# Side-chain substitutions in a minibinder against superoxide dismutase

Our target was superoxide dismutase from Anura, possibly just one domain of the protein.

Target sequence: MEKVQGENDMERWERLEEITESERGVIKETWARVYANCEDVGVSILIRFFVNFPSAKQHFSQFKHMEDPLEMEGSVQLRKHGRRVMGAVNSVVENLGDPEKVTTVLSIVGKSHALKHKVEPVYFKILTGVMLEVFAEEYAKDFTPDVQLVWNKLRSLIYSHVQSAYKEVGWTQYPSNSV

Starting minibinder, 71 residues: MSYKDEPIKIVEKLIEDLKKDPDDKATKKIFAILVEDYPDYEDDPDYEEYTSENPTLETIEKFLEKLKKQQ

Predicted complex (target, then binder):
Amino acid sequence: MEKVQGENDMERWERLEEITESERGVIKETWARVYANCEDVGVSILIRFFVNFPSAKQHFSQFKHMEDPLEMEGSVQLRKHGRRVMGAVNSVVENLGDPEKVTTVLSIVGKSHALKHKVEPVYFKILTGVMLEVFAEEYAKDFTPDVQLVWNKLRSLIYSHVQSAYKEVGWTQYPSNSV
Amino acid sequence: MSYKDEPIKIVEKLIEDLKKDPDDKATKKIFAILVEDYPDYEDDPDYEEYTSENPTLETIEKFLEKLKKQQ
Repeated sequence: MEKVQGENDMERWERLEEITESERGVIKETWARVYANCEDVGVSILIRFFVNFPSAKQHFSQFKHMEDPLEMEGSVQLRKHGRRVMGAVNSVVENLGDPEKVTTVLSIVGKSHALKHKVEPVYFKILTGVMLEVFAEEYAKDFTPDVQLVWNKLRSLIYSHVQSAYKEVGWTQYPSNSV
Repeated sequence: MSYKDEPIKIVEKLIEDLKKDPDDKATKKIFAILVEDYPDYEDDPDYEEYTSENPTLETIEKFLEKLKKQQ
């Protein structure tokens, strides 16, 4: 009965199915405020992510030698990557009522990172956690504790789909050069 | 599997979906996300066309052919 304390794949899928129509509305409304400043917010997320988890930075050849947050803040490439992160989240939010499209978006992102970038899937869990911290700090009026609970459901949905995408391409058995 | 085989499969699915519903803007935006995730194409002269908010089916089919030629 230890699974009551932890999450398993069935609980993650049940949480995905438990995002109600009302909760989708909360996500869309609060997201719209953040997304109006998506480039600046994306930069804030990535800087915090790389500062707090420098091992993640080694997967990004353009960023791995940047140590100074002020240098990161001025980076055109980091701002561009932040926009991509925010754009992917926006696509998930826009399609919350369409499970097939949500799966497609997260499959693209997940498989690309597994096959092309060789990034461990746990970094998606970490990144979306950093994302919610930034939202709660910079948009405190909008990201009340109740809203944060709803966004944690979305984080679980994202991570579950990414884990499934990694599994589909054989992450634990791949990447190998086997023919 | 090859990382180029997965995008081919996904783009083929997106094309199939757009043939069923040509006005599906969400599917077109998903295509743009795929192209942006493959930065190898940023120097492609057609990159702006592929990553527009409303690429045509012809544009998406053109990208698929580029993917297949790189195998």

Every structure and every change in binding that follows was predicted by computation, and none was measured.

## Step 1: p.Glu42Val

We began in a loop of the binder with p.Glu42Val, and computed binding went down sharply. The glutamate had formed salt bridges with Lys80 and Arg84 of the target. Valine, short and uncharged, made no lasting contact in their place, so the lost charge pairing was the likely cause. The starting design remained the parent, meaning the best design so far, on which the next substitution was made.

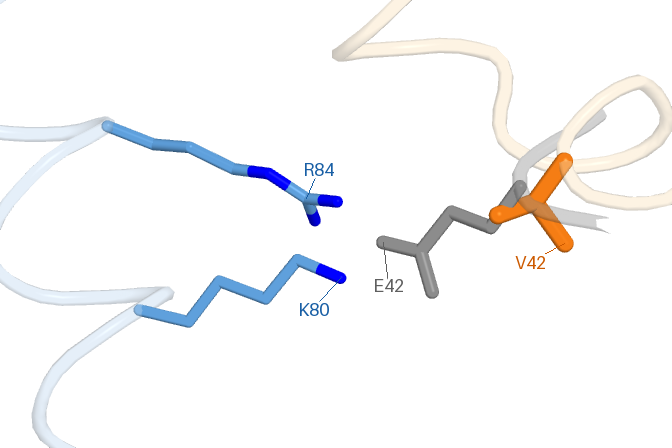
This close-up shows p.Glu42Val with the old side chain in gray, the new one in orange, and target Lys80 and Arg84 in blue. The close-ups each come from a single predicted structure, whose polar contacts are dashed; only those that persist from model to model count as bonds in the text.

## Step 2: p.Ile10Lys

In the binder's first helix, p.Ile10Lys left the modelled interaction about where it was. Like isoleucine, lysine lay against target Ile108, and it also touched and hydrogen-bonded to target Ser107. But it brought positive charge near target Lys111, and binder Glu6 lost contact with target Val169. Gains and costs may have cancelled, and the parent was kept.

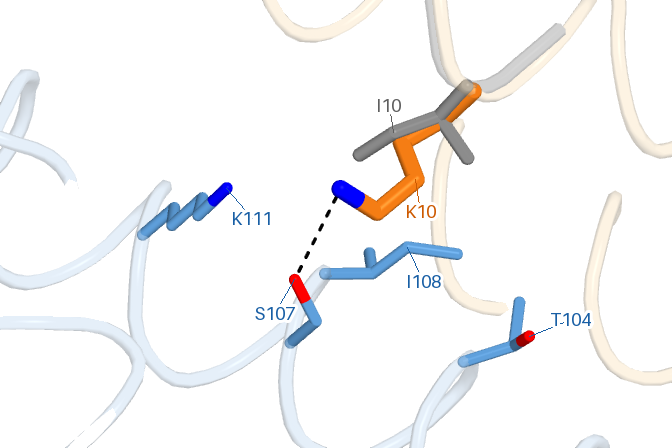
Here p.Ile10Lys appears with target Thr104, Ser107, Ile108 and Lys111.

## Step 3: p.Tyr47Asp

Over in the third helix, p.Tyr47Asp gave a far poorer predicted binder. The tyrosine had only grazed target Arg84, yet with aspartate the binder could not be placed reliably on the target. So slight a contact hardly explained the result. Perhaps the ring also supported the binder's own fold.

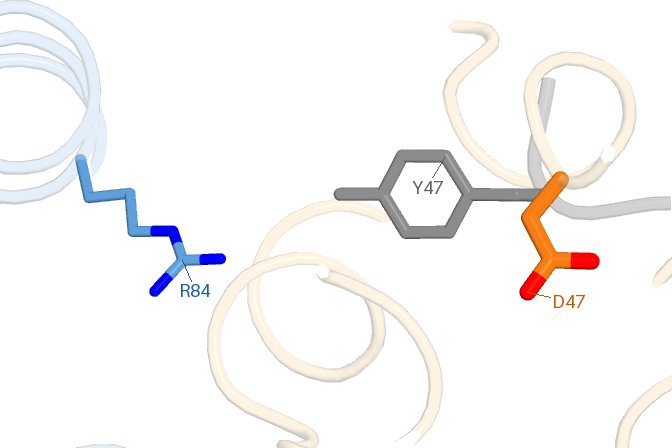
The site of p.Tyr47Asp is shown with target Arg84.

## Step 4: p.Ile30Trp

Next came p.Ile30Trp, in the second helix, which was computed to be strongly unfavorable. Isoleucine had rested against Lys101 and Val105 of the target, whereas the variant had no dependable docked arrangement. One reading was that the large indole ring did not fit a space suited to isoleucine.

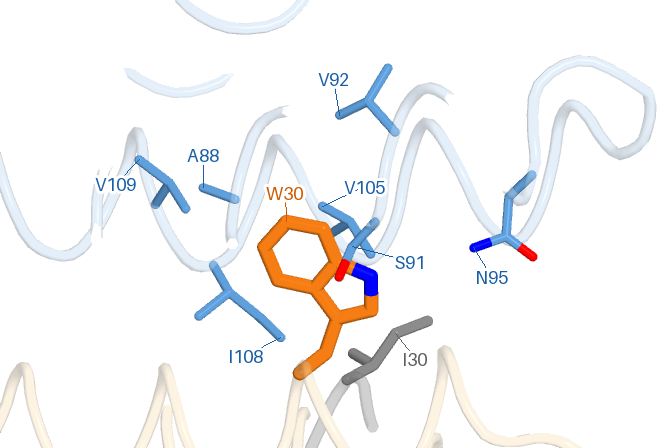
Target residues drawn around p.Ile30Trp include Ala88, Ser91, Val105 and Ile108.

## Step 5: p.Thr27Tyr

A turn earlier on that helix, p.Thr27Tyr made the modelled interaction much weaker. Threonine had just brushed target Lys101, and with tyrosine the binder's placement became uncertain. That marginal contact said little about the cause, though a bulky ring may have crowded the interface or the binder's own helices.

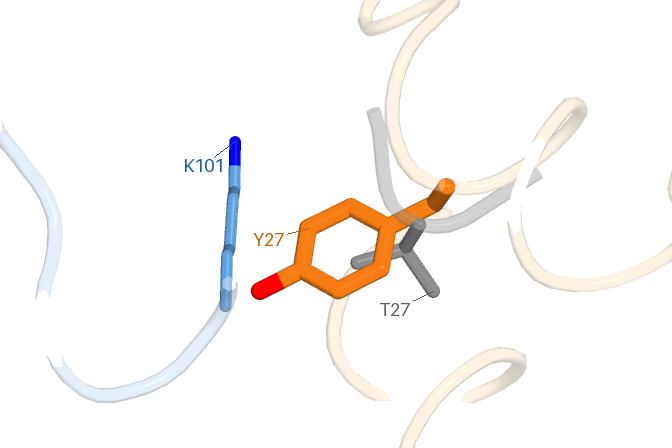
This view shows p.Thr27Tyr with target Lys101.

## Step 6: p.Ile30Leu

With p.Ile30Leu, a swap between isomers, computed binding went down steeply. Leucine kept isoleucine's contacts with target Lys101 and Val105 and added target Thr104, while binder Tyr3 came away from target Lys116. Notice that the local contacts looked no poorer. Taken with the tryptophan result, this suggested that the position depended on isoleucine's particular shape, branched close to the backbone, as well as on its hydrophobicity.

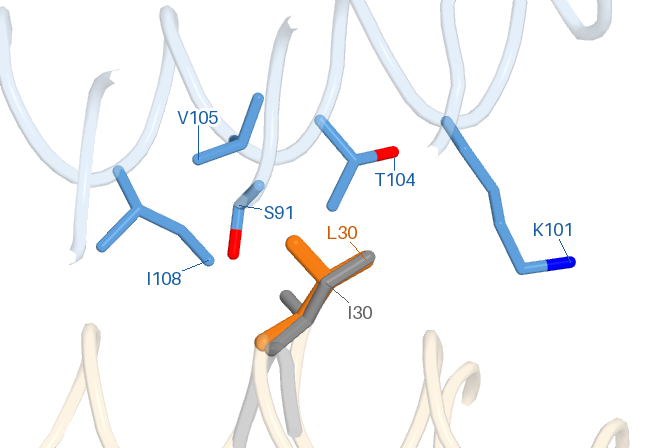
Target Ser91, Lys101, Thr104, Val105 and Ile108 are drawn around p.Ile30Leu.

## Step 7: p.Ala26Ser

The substitution p.Ala26Ser, also in the second helix, was computed to be roughly neutral. Serine preserved alanine's packing against target Lys101 and added hydrogen bonds to that lysine and to target Asn95. A hydroxyl gives up bonds to water when it bonds to a partner, which may be why there was no net benefit. The starting design was still the parent.

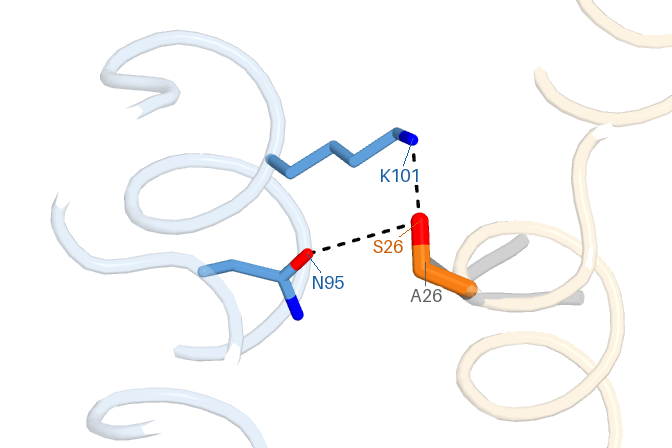
Here p.Ala26Ser is seen with target Asn95 and Lys101.

## Step 8: p.Glu36Phe

Farther along the second helix, p.Glu36Phe produced a much poorer predicted binder. Glutamate had made only glancing contact with target Arg84, and no trustworthy complex emerged with phenylalanine. Charges attract without close packing, so the acid may have mattered more than its contact implied. Alternatively, the ring may not have fitted.

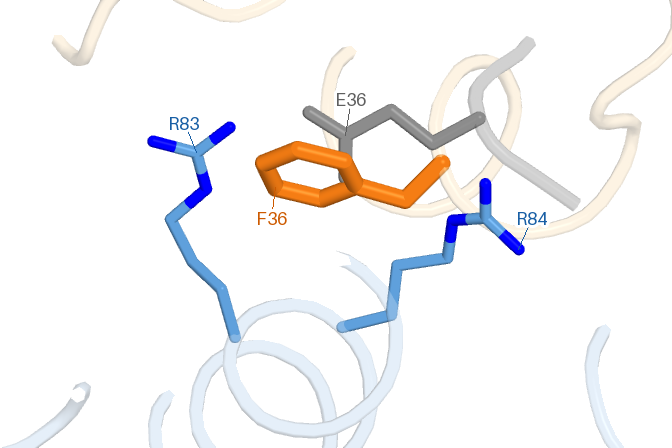
The site of p.Glu36Phe is drawn with target Arg83 and Arg84.

## Step 9: p.Ile10Glu

Back in the first helix, p.Ile10Glu made the modelled interaction stronger. Glutamate leaned on target Ile108 as isoleucine had. Elsewhere, binder Glu6 lost contact with target Val169, and binder Ile30 with target Lys101, so the contacts did not explain the gain. An acid may have suited the neighborhood of target Lys111, although it formed no salt bridge there. This variant became the parent.

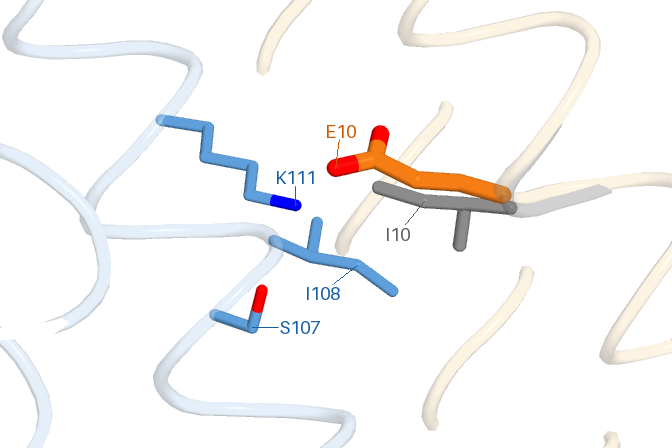
This close-up shows p.Ile10Glu with target Ser107, Ile108 and Lys111.

## Step 10: p.Tyr3Gln

On the parent now carrying Glu10, computed binding went down with p.Tyr3Gln. The tyrosine, early in the first helix, had lain against target Leu115 and Lys116, and glutamine held on to only the leucine. Binder Glu36 gained packing against target Arg84, evidently without making up the difference. A broad aromatic ring probably covered the leucine and the lysine's hydrocarbon stem better than a narrow, polar side chain could.

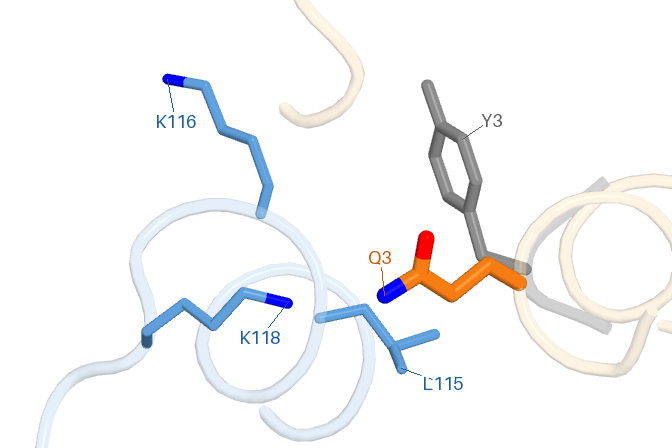
Target Leu115, Lys116 and Lys118 accompany p.Tyr3Gln in this view.

## Step 11: p.Met1Leu

At the binder's amino terminus, p.Met1Leu was computed to be highly unfavorable. In this parent, methionine had touched target Val169, while the leucine variant could not be docked with any certainty. Methionine's longer, more flexible chain might have mattered, but that contact was a thin explanation for so large an effect.

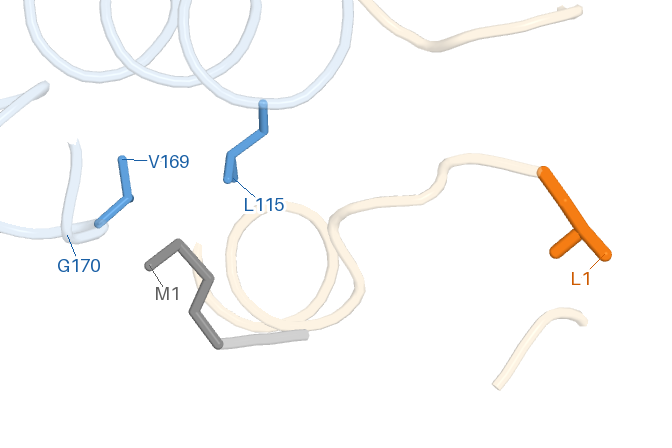
The p.Met1Leu variant is laid onto the parent's pose, with target Leu115, Val169 and Gly170 drawn.

## Step 12: p.Pro39Asp

In the loop after the second helix, p.Pro39Asp gave a far better predicted binder. Proline had packed against target Lys116, whereas aspartate only skimmed target Lys116 and His117. Other changes lay farther off: binder Glu36 now packed against target Arg84, binder Tyr47 hydrogen-bonded to the same arginine, and binder Asp37 lost its hydrogen bond to target Ser112.

Removing proline's backbone constraint may have let the loop settle differently, and the added negative charge may have suited this basic part of the target. The step could not separate those effects. Asp39 was carried forward alongside Glu10 in the new parent.

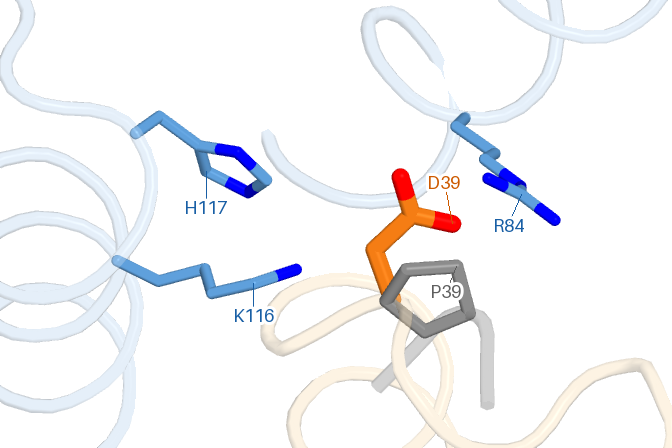
Here p.Pro39Asp appears with target Arg84, Lys116 and His117.

## Step 13: p.Asp37Met

Near the end of the second helix, p.Asp37Met sent computed binding far down. In the parent, the aspartate residue had been linked to target His117 by a backbone hydrogen bond. With methionine, the geometry of the complex was left in doubt. A longer, nonpolar side chain seemed ill suited to this polar spot, though size and charge had changed together.

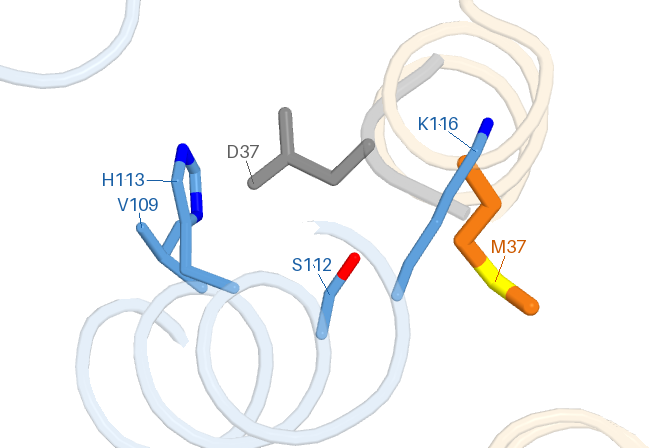
Target Val109, Ser112, His113 and Lys116 are shown around p.Asp37Met.

## Step 14: p.Glu10Ala

The modelled interaction hardly changed with p.Glu10Ala. Alanine still reached target Ile108, while binder Glu6 regained contact with target Val169 and binder Asp37 recovered its hydrogen bond to target Ser112. This tempered the charge argument from step 9: with Asp39 in the binder, the acid at position 10 was dispensable, or the restored contacts offset its loss. The parent kept Glu10.

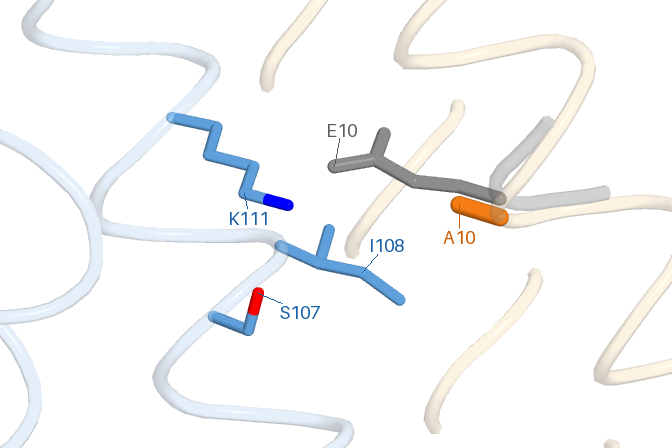
The site of p.Glu10Ala is shown with target Ser107, Ile108 and Lys111.

## Step 15: p.Glu6Trp

A turn earlier in the first helix, p.Glu6Trp made the modelled interaction far weaker. Glutamate had packed against target Lys111 and Leu115 and formed a salt bridge with that lysine. Tryptophan gave up the bridge and spread across target Ile108, Lys111, Ser112 and Leu115.

The rest of the interface shifted too. Binder Met1 met target Val169, binder Glu10 formed a salt bridge with target Lys111, and binder Asp37 hydrogen-bonded to target Ser112 but lost its backbone bond with target His117. Packing disappeared between binder Glu36 and target Arg84, and between binder Tyr38 and target Ser112. The ring plausibly won its wider footprint at the expense of the fit elsewhere.

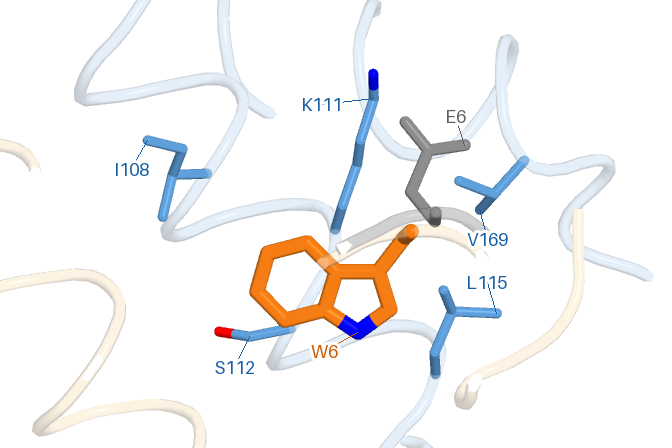
This view shows p.Glu6Trp with target Ile108, Lys111, Ser112, Leu115 and Val169.

## Step 16: p.Asp37Asn

Turning an acid into its amide, p.Asp37Asn was computed to be very unfavorable. The backbone hydrogen bond with target His117 vanished, and asparagine kept no persistent contact with the target. Because asparagine is nearly the size of aspartate, bulk alone could not account for both this result and the methionine one. The shared loss of negative charge was the likelier cause, and the parent stood.

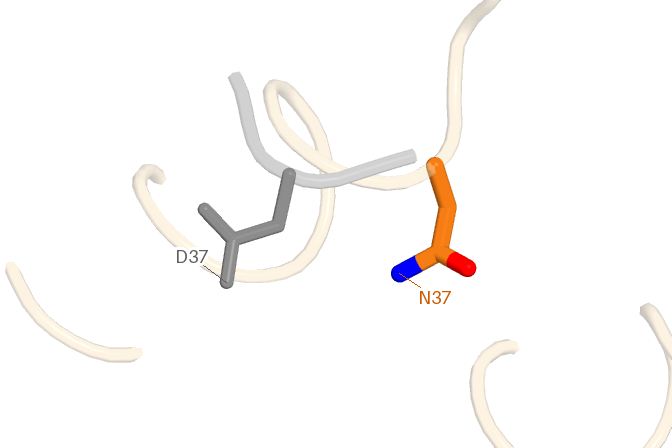
For p.Asp37Asn, the old binder is laid onto the new pose, with no target residue near enough to be drawn.

## The design with p.Ile10Glu and p.Pro39Asp

The best design overall came from step 12 and carried p.Ile10Glu and p.Pro39Asp. It was a far better predicted binder than the starting design, and its interface was modelled with confidence.

Final sequence: MSYKDEPIKEVEKLIEDLKKDPDDKATKKIFAILVEDYDDYEDDPDYEEYTSENPTLETIEKFLEKLKKQQ

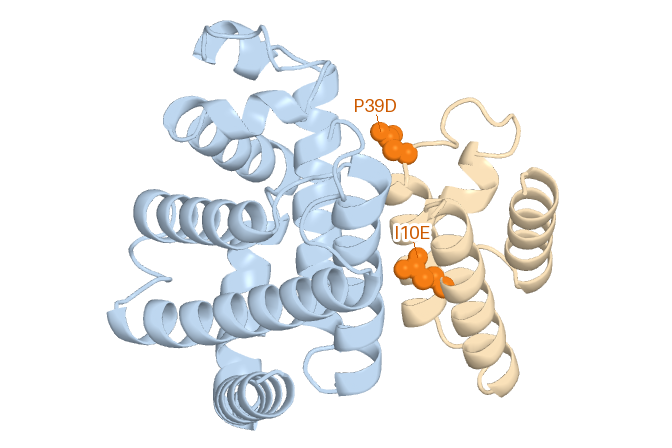
The whole final complex is shown with the target in pale blue, the binder in pale orange, and the substituted side chains, Glu10 and Asp39, as orange spheres.

So what did this target want from a binder? The predictions favored acidic side chains around the end of the second helix and the following loop. Binder Glu42 paired with target Lys80 and Arg84, and binder Glu36 and Tyr47 met that same arginine. Binder Asp37 bonded with target His117, and binder Asp40, never varied, formed a salt bridge with target Lys116. Aspartate was much preferred to proline at binder position 39, but negative charge did not help everywhere, since position 47 favored tyrosine over aspartate.

Along the target's helices, the predictions favored particular shapes: isoleucine at binder position 30 against target Thr104 and Val105, tyrosine at position 3 over target Leu115 and Lys116, and glutamate at position 6 beside target Lys111. Binder position 10, against target Ile108, was more forgiving, with glutamate ahead of isoleucine and later matched by alanine. Binder position 26 accepted either alanine or serine.

The predictions argued against removing the acids at binder positions 6, 36, 37 and 42, and against placing large rings at 6, 27, 30 or 36. Even conservative substitutions at binder Met1, Ile30 and Asp37 were costly, and extra contacts alone were no assurance that computed binding would go up.